# Mutating a minibinder against a 4Fe-4S ferredoxin-type protein

The target was a 4Fe-4S ferredoxin-type domain-containing protein.

Target sequence: MTTSSSKFKFITCDPELCVGCQLCEYICSYTKTGEFNTYHSRIRTVRAEEILITAVACRTCEDAPCVIACPRDALIQDKDTGIIHVDNSKCDGCAWCVVACDFGAISIDPASKLAEICDQCEDVEGGPQCVIWCPKEALELVTADQLAQKARRKLAVKEVLGK

Starting minibinder sequence: PSESERRRRAREVARKVRESPVMRKLRRVVERLRQNPPMRSFLDVFPDMVLNIIENIDDVDERVEMIDRILDKVERELDAQ

Structure prediction before any mutation:
Amino acid sequence: MTTSSSKFKFITCDPELCVGCQLCEYICSYTKTGEFNTYHSRIRTVRAEEILITAVACRTCEDAPCVIACPRDALIQDKDTGIIHVDNSKCDGCAWCVVACDFGAISIDPASKLAEICDQCEDVEGGPQCVIWCPKEALELVTADQLAQKARRKLAVKEVLGK
Amino acid sequence: PSESERRRRAREVARKVRESPVMRKLRRVVERLRQNPPMRSFLDVFPDMVLNIIENIDDVDERVEMIDRILDKVERELDAQ
């Protein structure tokens, strides 16, 4: 049911470049709260098996299941950017959005009881700090079409040059 | 065995950093962080970051390079403050 929109951008991580240092988590938390830690990060490094490390943030889904699942209507998806905003006056920390997200991209802050979702650093000068700070340049703000096109190009180059 | 290996890797990285220009950068960045309250908490997480580098990167020279790159990012932010 859940699909990434071809028109909305999201933070993507190239698993061939990512080394799992977690700097993206630390800088995200610093950007949002002023402290370097992982507790308020809205991007998470993920180890898949023993061989793949990547990072996941909100995918700006069309017809976002987290918005649909919220019983208090606290999550509002921007129709132009796809960014999902949390109305802190309505959110009560019930975590239905966490369960509904297919990517594990949402967390609840245990102190405030508020949902935390990547906002692409929309209000931050310079844009997504996780992209800027990544020492491997593994992160990029792109659409699903751009990501797929990039993956196809990489495969084509690998086949041509690997011969 | 993995804890013993982790300690060995940490000592190897420490030796390589001490023998390289990265050591001067590390000492400079640490001192600057201590004098910058907004960013000082980076010192609290830097050891964990190094442990992740050790766990996820096999080559010691690449580990040192990652530390160097991270210090460059921190220093760039300190310069912008």
């Amino acid at each position: 049911m859940t699909t990434s929109s071809s028109k909305f951008k999201f933070i993507t991580c190239d698993p061939e470049l990512c080394v799992g240092c977690q700097l993206c988590e630390y800088i995200c938390s610093y950007t949002k709260t002023g402290e370097f830690n992982t507790y308020h990060s809205r991007i998470r490094t993920v180890r898949a098996e023993e061989i793949l490390i990547t990072a996941v943030a909100c995918r700006t889904c069309e017809d976002a299941p987290c918005v649909i699942a919220c019983p208090r209507d606290a999550l509002i998806q921007d129709k132009d950017t796809g960014i999902i905003h949390v109305d802190n006056s309505k959110c009560d920390g019930c975590a239905w959005c966490v369960v509904a997200c297919d990517f594990g991209a949402i967390s609840i802050d245990p102190a405030s009881k508020l949902a935390e979702i990547c906002d692409q650093c929309e209000d931050v000068e310079g844009g997504p700090q996780c992209v800027i700070w990544c020492p491997k340049e593994a992160l990029e703000l792109v659409t699903a079409d751009q990501l797929a096109q990039k993956a196809r190009r990489k495969l084509a180059v690998k086949e041509v040059l690997g011969k | 065995p993995s804890e013993s290996e982790r300690r060995r890797r940490a000592r190897e990285v420490a030796r390589k950093v001490r023998e390289s220009p990265v050591m001067r950068k590390l000492r400079r960045v640490v001192e600057r962080l201590r004098q910058n309250p907004p960013m000082r908490s980076f010192l609290d997480v830097f050891p964990d970051m190094v442990l992740n580098i050790i766990e996820n990167i096999d080559d010691v020279d690449e580990r040192v390079e990652m530390i160097d790159r991270i210090l460059d990012k921190v220093e760039r932010e300190l310069d912008a403050q």

None of these binders was made or assayed, so every structure and binding effect described here is a computed prediction.

## The faces of helices 3 and 4

The first candidate made two mutations in the starting binder, Val45Ala and Glu77Asp. Val45, on helix 3, had rested against the target's Tyr26 and Phe36, and Glu77, on helix 4, against its Trp133. The candidate was predicted to bind more weakly, so the starting design remained the reference, the best so far and the basis for further mutations. Both shorter side chains kept their partners, but hydrogen bonds disappeared from binder Asn56 to the backbone of target Val19 and from binder Gln81 to target Tyr30. Perhaps the binder shifted to make up for the reduced reach.

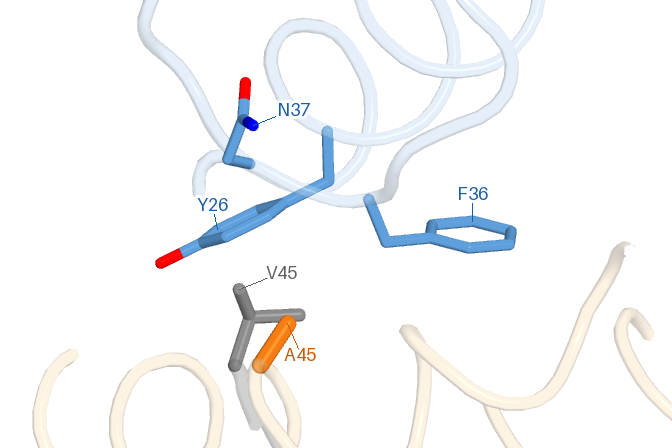
Val45Ala beside target Tyr26, Phe36 and Asn37, with the old side chain gray, the new one orange and target residues blue. The close-ups each come from a single predicted structure, whose polar contacts are dashed; a bond that most other predictions lack is treated as absent in the text.

Next came Ile70Trp and Lys73Val on helix 4. Ile70 had contacted target Leu23 and Pro135, while Lys73 lay along target Trp133 and hydrogen-bonded to the Ile132 backbone. This candidate was far inferior by the score. It could not be placed reliably on the target, so I can only suggest that tryptophan crowded the site or that losing lysine's reach and hydrogen bond was costly.

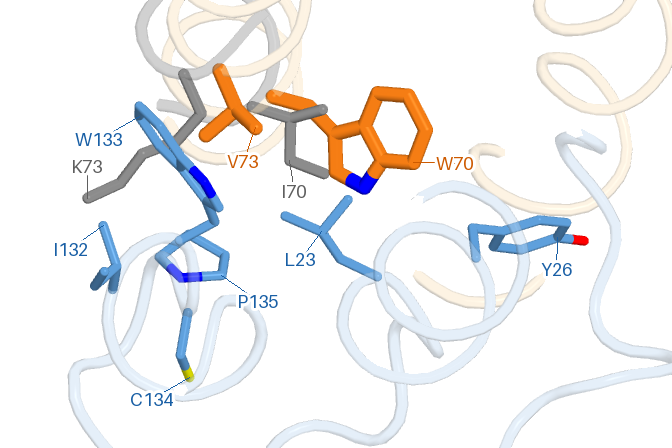
Ile70Trp and Lys73Val with target Leu23, Tyr26, Ile132, Trp133 and Pro135.

On helix 3, Phe42Leu was paired with Asn52Gly. Phe42 had leaned on target Phe36, and Asn52 had sat against target Cys21 with a hydrogen bond to Gln22. The modelled interface deteriorated sharply. Leu42 still reached Phe36, but Gly52 made no lasting contact, and target Val19 exchanged binder Met66 for Asn56 as a packing partner. Glycine seemed the likelier culprit, since it removes a polar side chain and tends to loosen a helix.

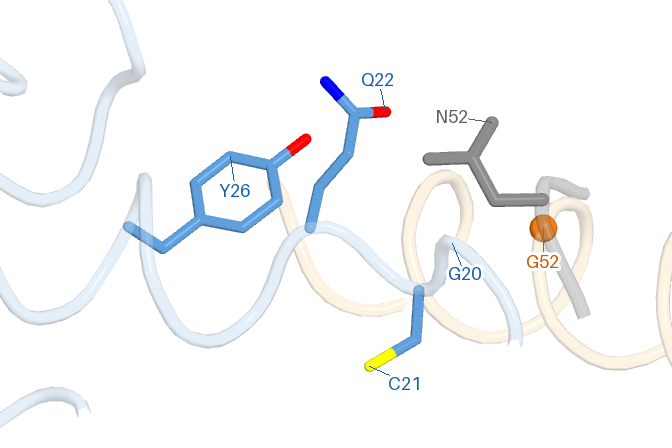
Asn52Gly next to target Gly20, Cys21, Gln22 and Tyr26.

Glu62Tyr and Val74Trp changed helix 4, where Glu62 had formed a salt bridge with target Lys136 and Val74 had touched target Trp133. Predicted binding was much weaker, and no dependable arrangement of the complex emerged. The loss of the charge pair or the bulk of an indole in a valine's place could each have contributed.

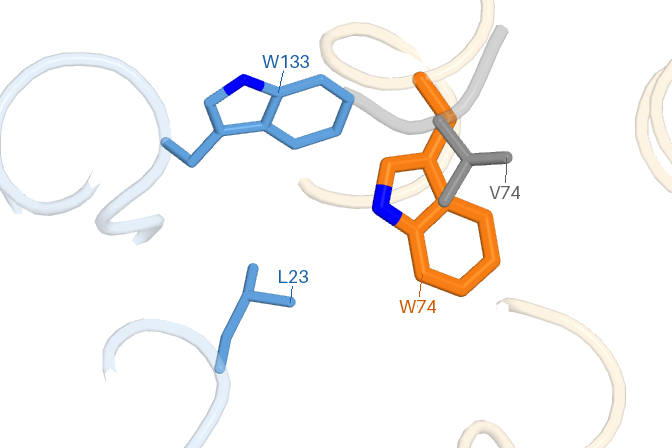
Val74Trp with target Leu23 and Trp133.

Another candidate combined Phe42Trp, enlarging the ring beside target Phe36, with Glu62Lys, reversing the charge opposite target Lys136. By the score it was greatly inferior. Its position on the target was uncertain, which left steric crowding and repulsion between lysines as plausible but unconfirmed causes.

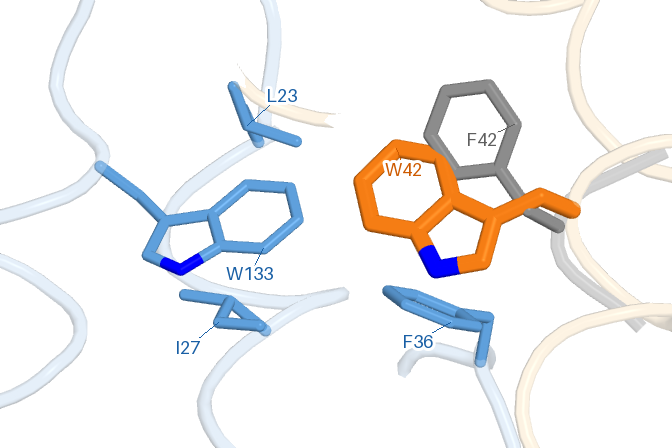
Phe42Trp, superimposed on the reference pose, among target Leu23, Ile27, Phe36 and Trp133.

## Helix 1, away from the contact surface

Glu3Pro and Val13Leu altered helix 1 at positions that had no persistent contact with the target. The candidate was predicted to bind more tightly and became the reference. Neither new residue engaged the target, although binder Met49 now reached target Cys21. The effect was presumably indirect: proline is often comfortable at the start of a helix, and leucine favors helices more than valine does. Their contributions could not be separated.

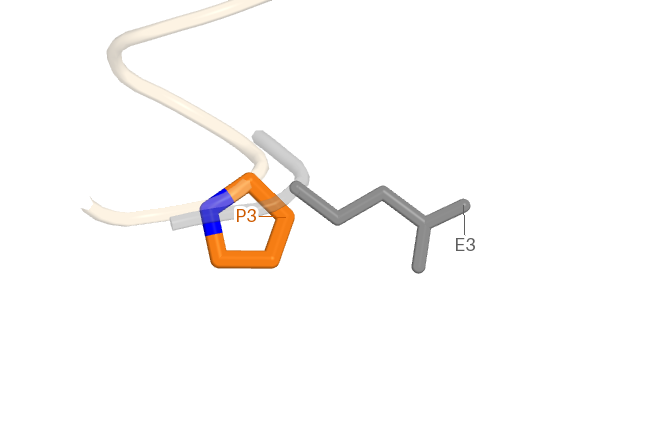
Glu3Pro on the binder, with no target residue near enough to draw.

## Around target Trp133, Tyr26 and Phe36

Lys73Val and Val74Pro replaced neighboring helix 4 residues that had both lain against target Trp133, with Lys73 also bonded to the target's Ile132 backbone. The modelled interface deteriorated badly. Val73 lacked that hydrogen bond and settled among target Leu23, Ile27, Phe36 and Trp133, while Pro74 lost contact. Binder Asp72 and Arg76 now met Trp133, and Glu77 met target Tyr30. Meanwhile binder Met49, Met66 and Ile70 let go of target Cys21, Val19 and Pro135, respectively. I suspect that a proline within helix 4 distorted it, although Lys73Val may have shared the blame.

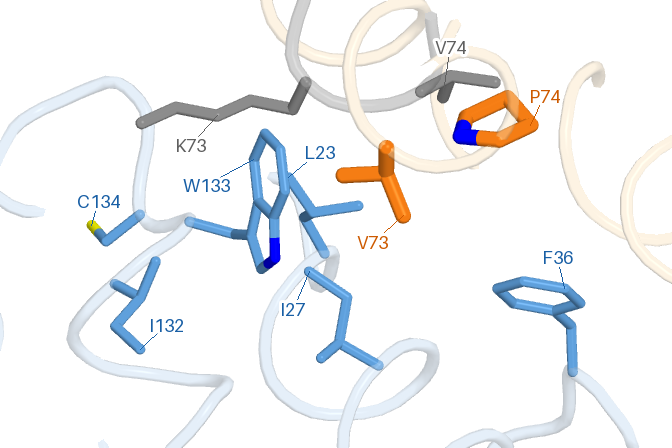
Lys73Val and Val74Pro with target Leu23, Ile27, Phe36, Ile132 and Trp133.

Asp48Asn and Ile53Leu followed on the binder's helix 3, where Asp48 had only grazed target Tyr26 and Ile53 had brushed target Cys21. This candidate was superior by the score, and both mutations were carried forward. Asn48 remained marginal at Tyr26, Leu53 lightly touched target Val19 and Cys21, and binder Met49 and Met66 stopped packing against Cys21. These contacts did not explain the gain.

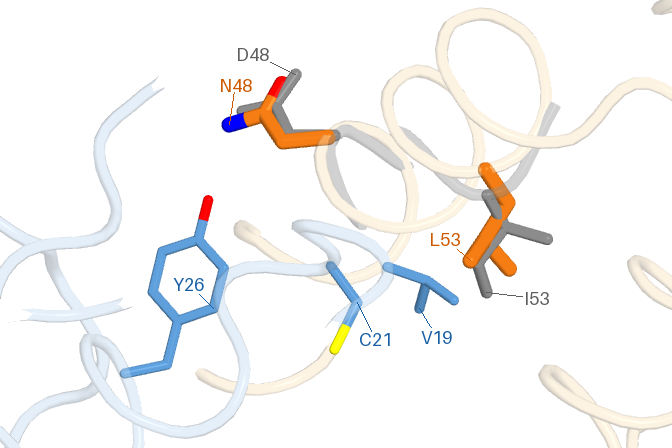
Asp48Asn and Ile53Leu near target Val19, Cys21 and Tyr26.

Ser41Met and Asn48Trp put larger side chains on helix 3. Ser41 had hydrogen-bonded to the backbone of target Phe36, and Asn48 had been at the fringe of target Tyr26. The result was predicted to bind far more weakly, with no trustworthy binding mode. Methionine could not have supplied serine's hydroxyl, and tryptophan may have been too large for its site.

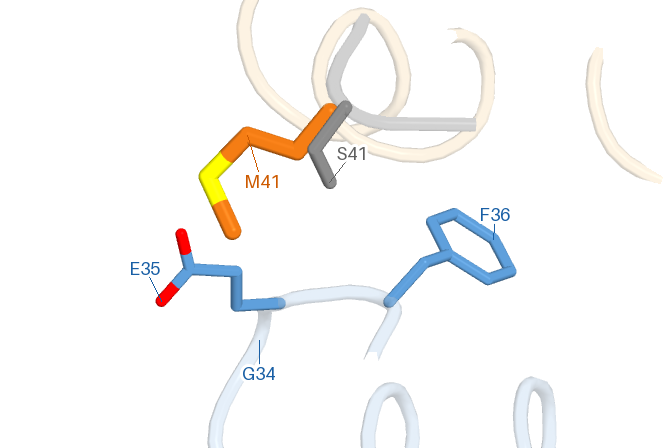
Ser41Met, overlaid on the reference pose, beside target Gly34, Glu35 and Phe36.

Then came Met39Phe on helix 3 and Glu77His on helix 4. Met39 had nestled against target Tyr30 and Phe36, and Glu77 against target Trp133. The modelled interface improved, making this the new reference. Phe39 kept methionine's partners and added Trp133, which His77 also touched. Binder Phe42 gained target Leu23, and hydrogen bonds formed from binder Asn48 to target Tyr26 and from binder Asn56 to the target's Gly20 backbone. Those from binder Ser41 to Phe36 and from Gln81 to Tyr30 were lost. Rings plausibly suited this aromatic patch, though neither mutation was tried alone.

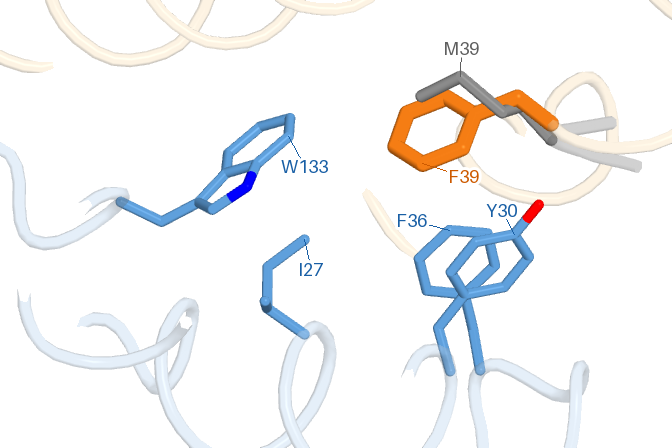
Met39Phe among target Ile27, Tyr30, Phe36 and Trp133.

## From the aromatic patch to the target's loops

Phe39Ile was combined with Arg69Leu. Binder Phe39 had spanned target Tyr30, Phe36 and Trp133. Arg69, on helix 4, had rested on target Pro135 and hydrogen-bonded to its backbone, close to the like charge of target Lys136. Predicted binding was essentially unchanged, and the reference stood. Ile39 reached the same aromatic residues, suggesting that hydrophobic bulk could serve without a ring. Leu69 kept the packing on Pro135 but lost the hydrogen bond, a cost perhaps offset by relief of the charge repulsion.

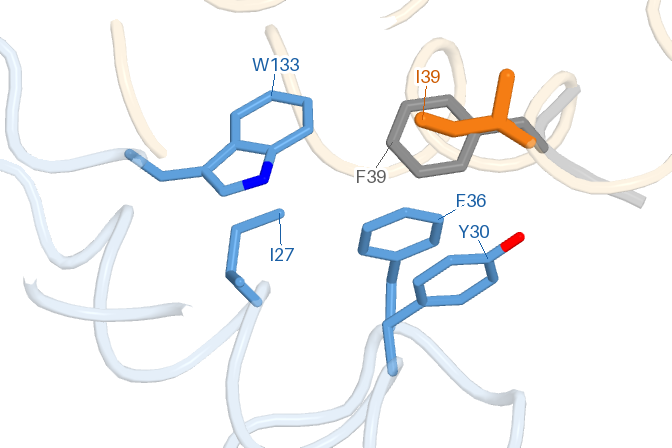
Phe39Ile facing target Ile27, Tyr30, Phe36 and Trp133.

Asn36Asp changed a binder loop residue that had made no regular target contact, while Asn48Asp restored the original residue where asparagine had bonded to target Tyr26. The candidate was about level with the reference by the score and was not adopted. Asp36 stayed clear of the target, and Asp48 merely skimmed Tyr26. That hydrogen bond apparently mattered little, which hinted that Leu53 had contributed more than Asn48 to their earlier joint gain.

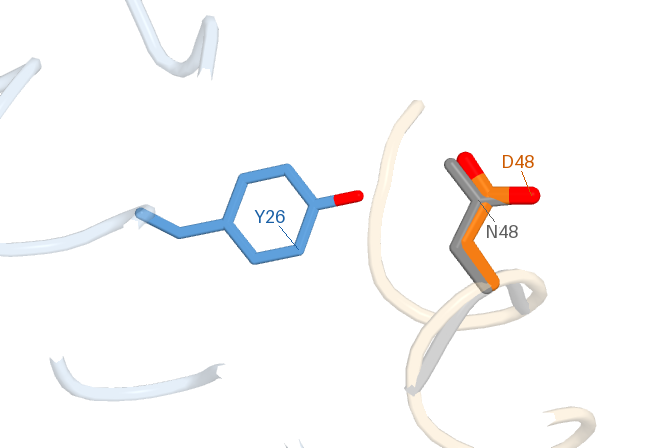
Asn48Asp alongside target Tyr26.

Phe42Leu returned, this time with Val74Gln. In the reference, Phe42 lay against target Leu23 and Phe36, and Val74 against target Trp133. Much weaker binding was predicted. Leu42 retained only Phe36, Gln74 scarcely reached Trp133, and binder Asn48 lost its bond to target Tyr26. Both mutations thinned the hydrophobic packing, and a polar amide was probably a poor substitute for valine against the indole.

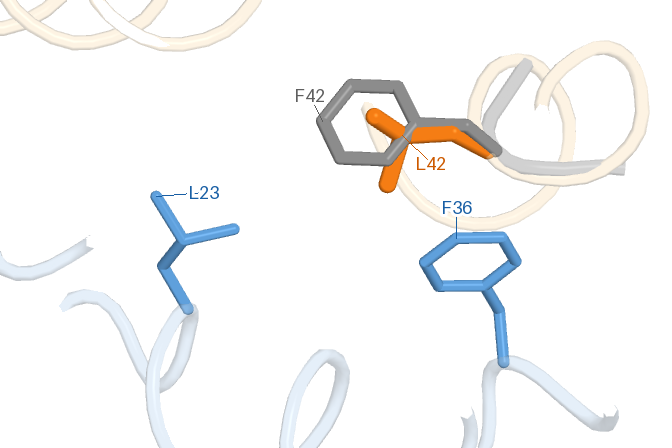
Phe42Leu with target Leu23 and Phe36.

The same Phe42Leu was then paired with Arg69Leu, replacing the ring against target Leu23 and Phe36 and the arginine bonded to target Pro135. The modelled interface neither improved nor deteriorated appreciably, so the reference was kept. Leu42 again lost Leu23, and Leu69 sat on Pro135 without a hydrogen bond. Leucine was therefore tolerable at position 42, at least here. Unless Leu69 was compensating, this pointed to Val74Gln and Asn52Gly as the main liabilities in the earlier Phe42Leu candidates.

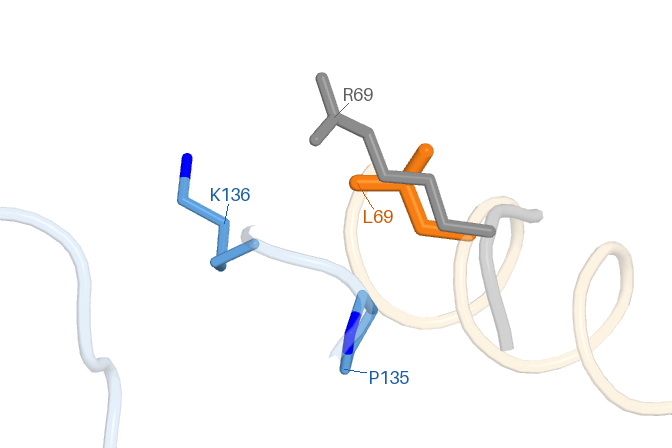
Arg69Leu beside target Pro135 and Lys136.

Asn48Glu and Asn52Gln lengthened side chains on helix 3. Asn48 had hydrogen-bonded to target Tyr26, while Asn52 had fitted against target Cys21 and bonded to its backbone and to Gln22. The candidate was predicted to bind about as tightly as the reference and did not replace it. Glu48 made only glancing contact with Tyr26, Gln52 lay against Gln22 without the hydrogen bonds, and binder Met66 regained Cys21. Taken with the glycine candidate, this suggested that having a side chain against the target loop mattered more at position 52 than any particular hydrogen bond.

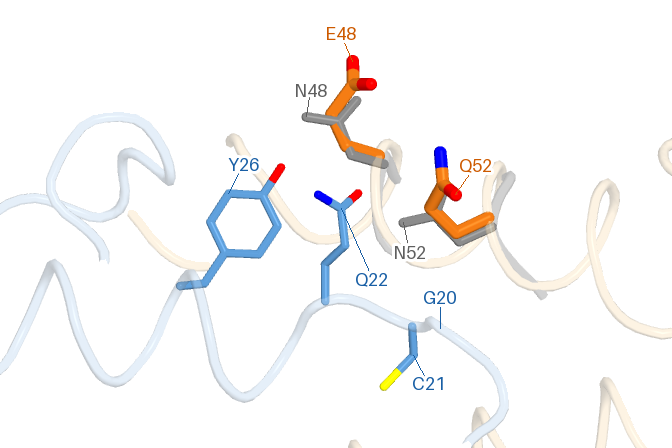
Asn48Glu and Asn52Gln near target Gly20, Cys21, Gln22 and Tyr26.

## The interface as a whole

The best design was the reference established by Met39Phe and Glu77His, which also carried Glu3Pro, Val13Leu, Asp48Asn and Ile53Leu. It was far superior to the starting binder by the score, and its interface was modelled with confidence.

Final sequence: PSPSERRRRARELARKVRESPVMRKLRRVVERLRQNPPFRSFLDVFPNMVLNLIENIDDVDERVEMIDRILDKVERHLDAQ

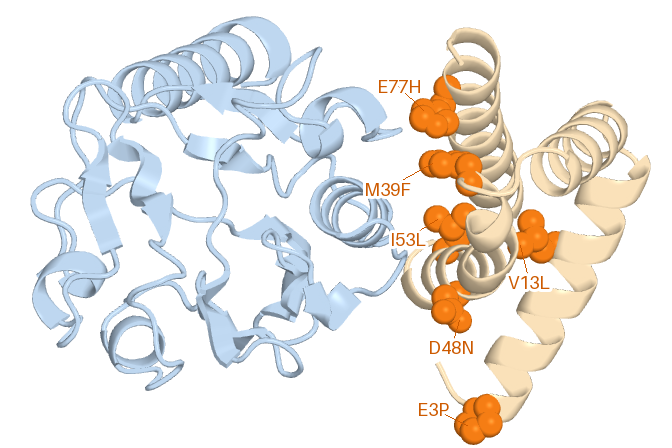
The final complex, with the target pale blue, the binder pale orange and side chains that differ from the start shown as orange spheres.

The predictions favored a binder whose helices 3 and 4 covered the target's Leu23, Tyr26, Tyr30, Phe36, Trp133 and Pro135 with largely hydrophobic side chains. Binder position 39 accepted phenylalanine or isoleucine, and position 42 phenylalanine or, in one pairing, leucine. Val45, Met49, Ile70 and Val74 filled out this surface, with His77 against target Trp133 and Lys73 reaching the target's Ile132 backbone.

At the target's loops, the favored design mixed polar and nonpolar contacts. Binder position 52 took either asparagine or glutamine beside target Gln22. Binder Asn56 bonded to target Arg47 and the Val19 and Gly20 backbone, while binder Ile57 and Met66 covered Val19, though none of these three binder residues was varied. Position 48 tolerated asparagine, aspartate or glutamate, and position 69 arginine or leucine.

Because the mutations came in pairs, the warnings remain inferences. The predictions disfavored candidates with tryptophan at binder positions 42, 48, 70 or 74, glycine at 52, valine at 73, proline or glutamine at 74, or shortened side chains at both 45 and 77. Overall, they favored intact helices bearing snug hydrophobic side chains, with polar groups directed toward the target's loops.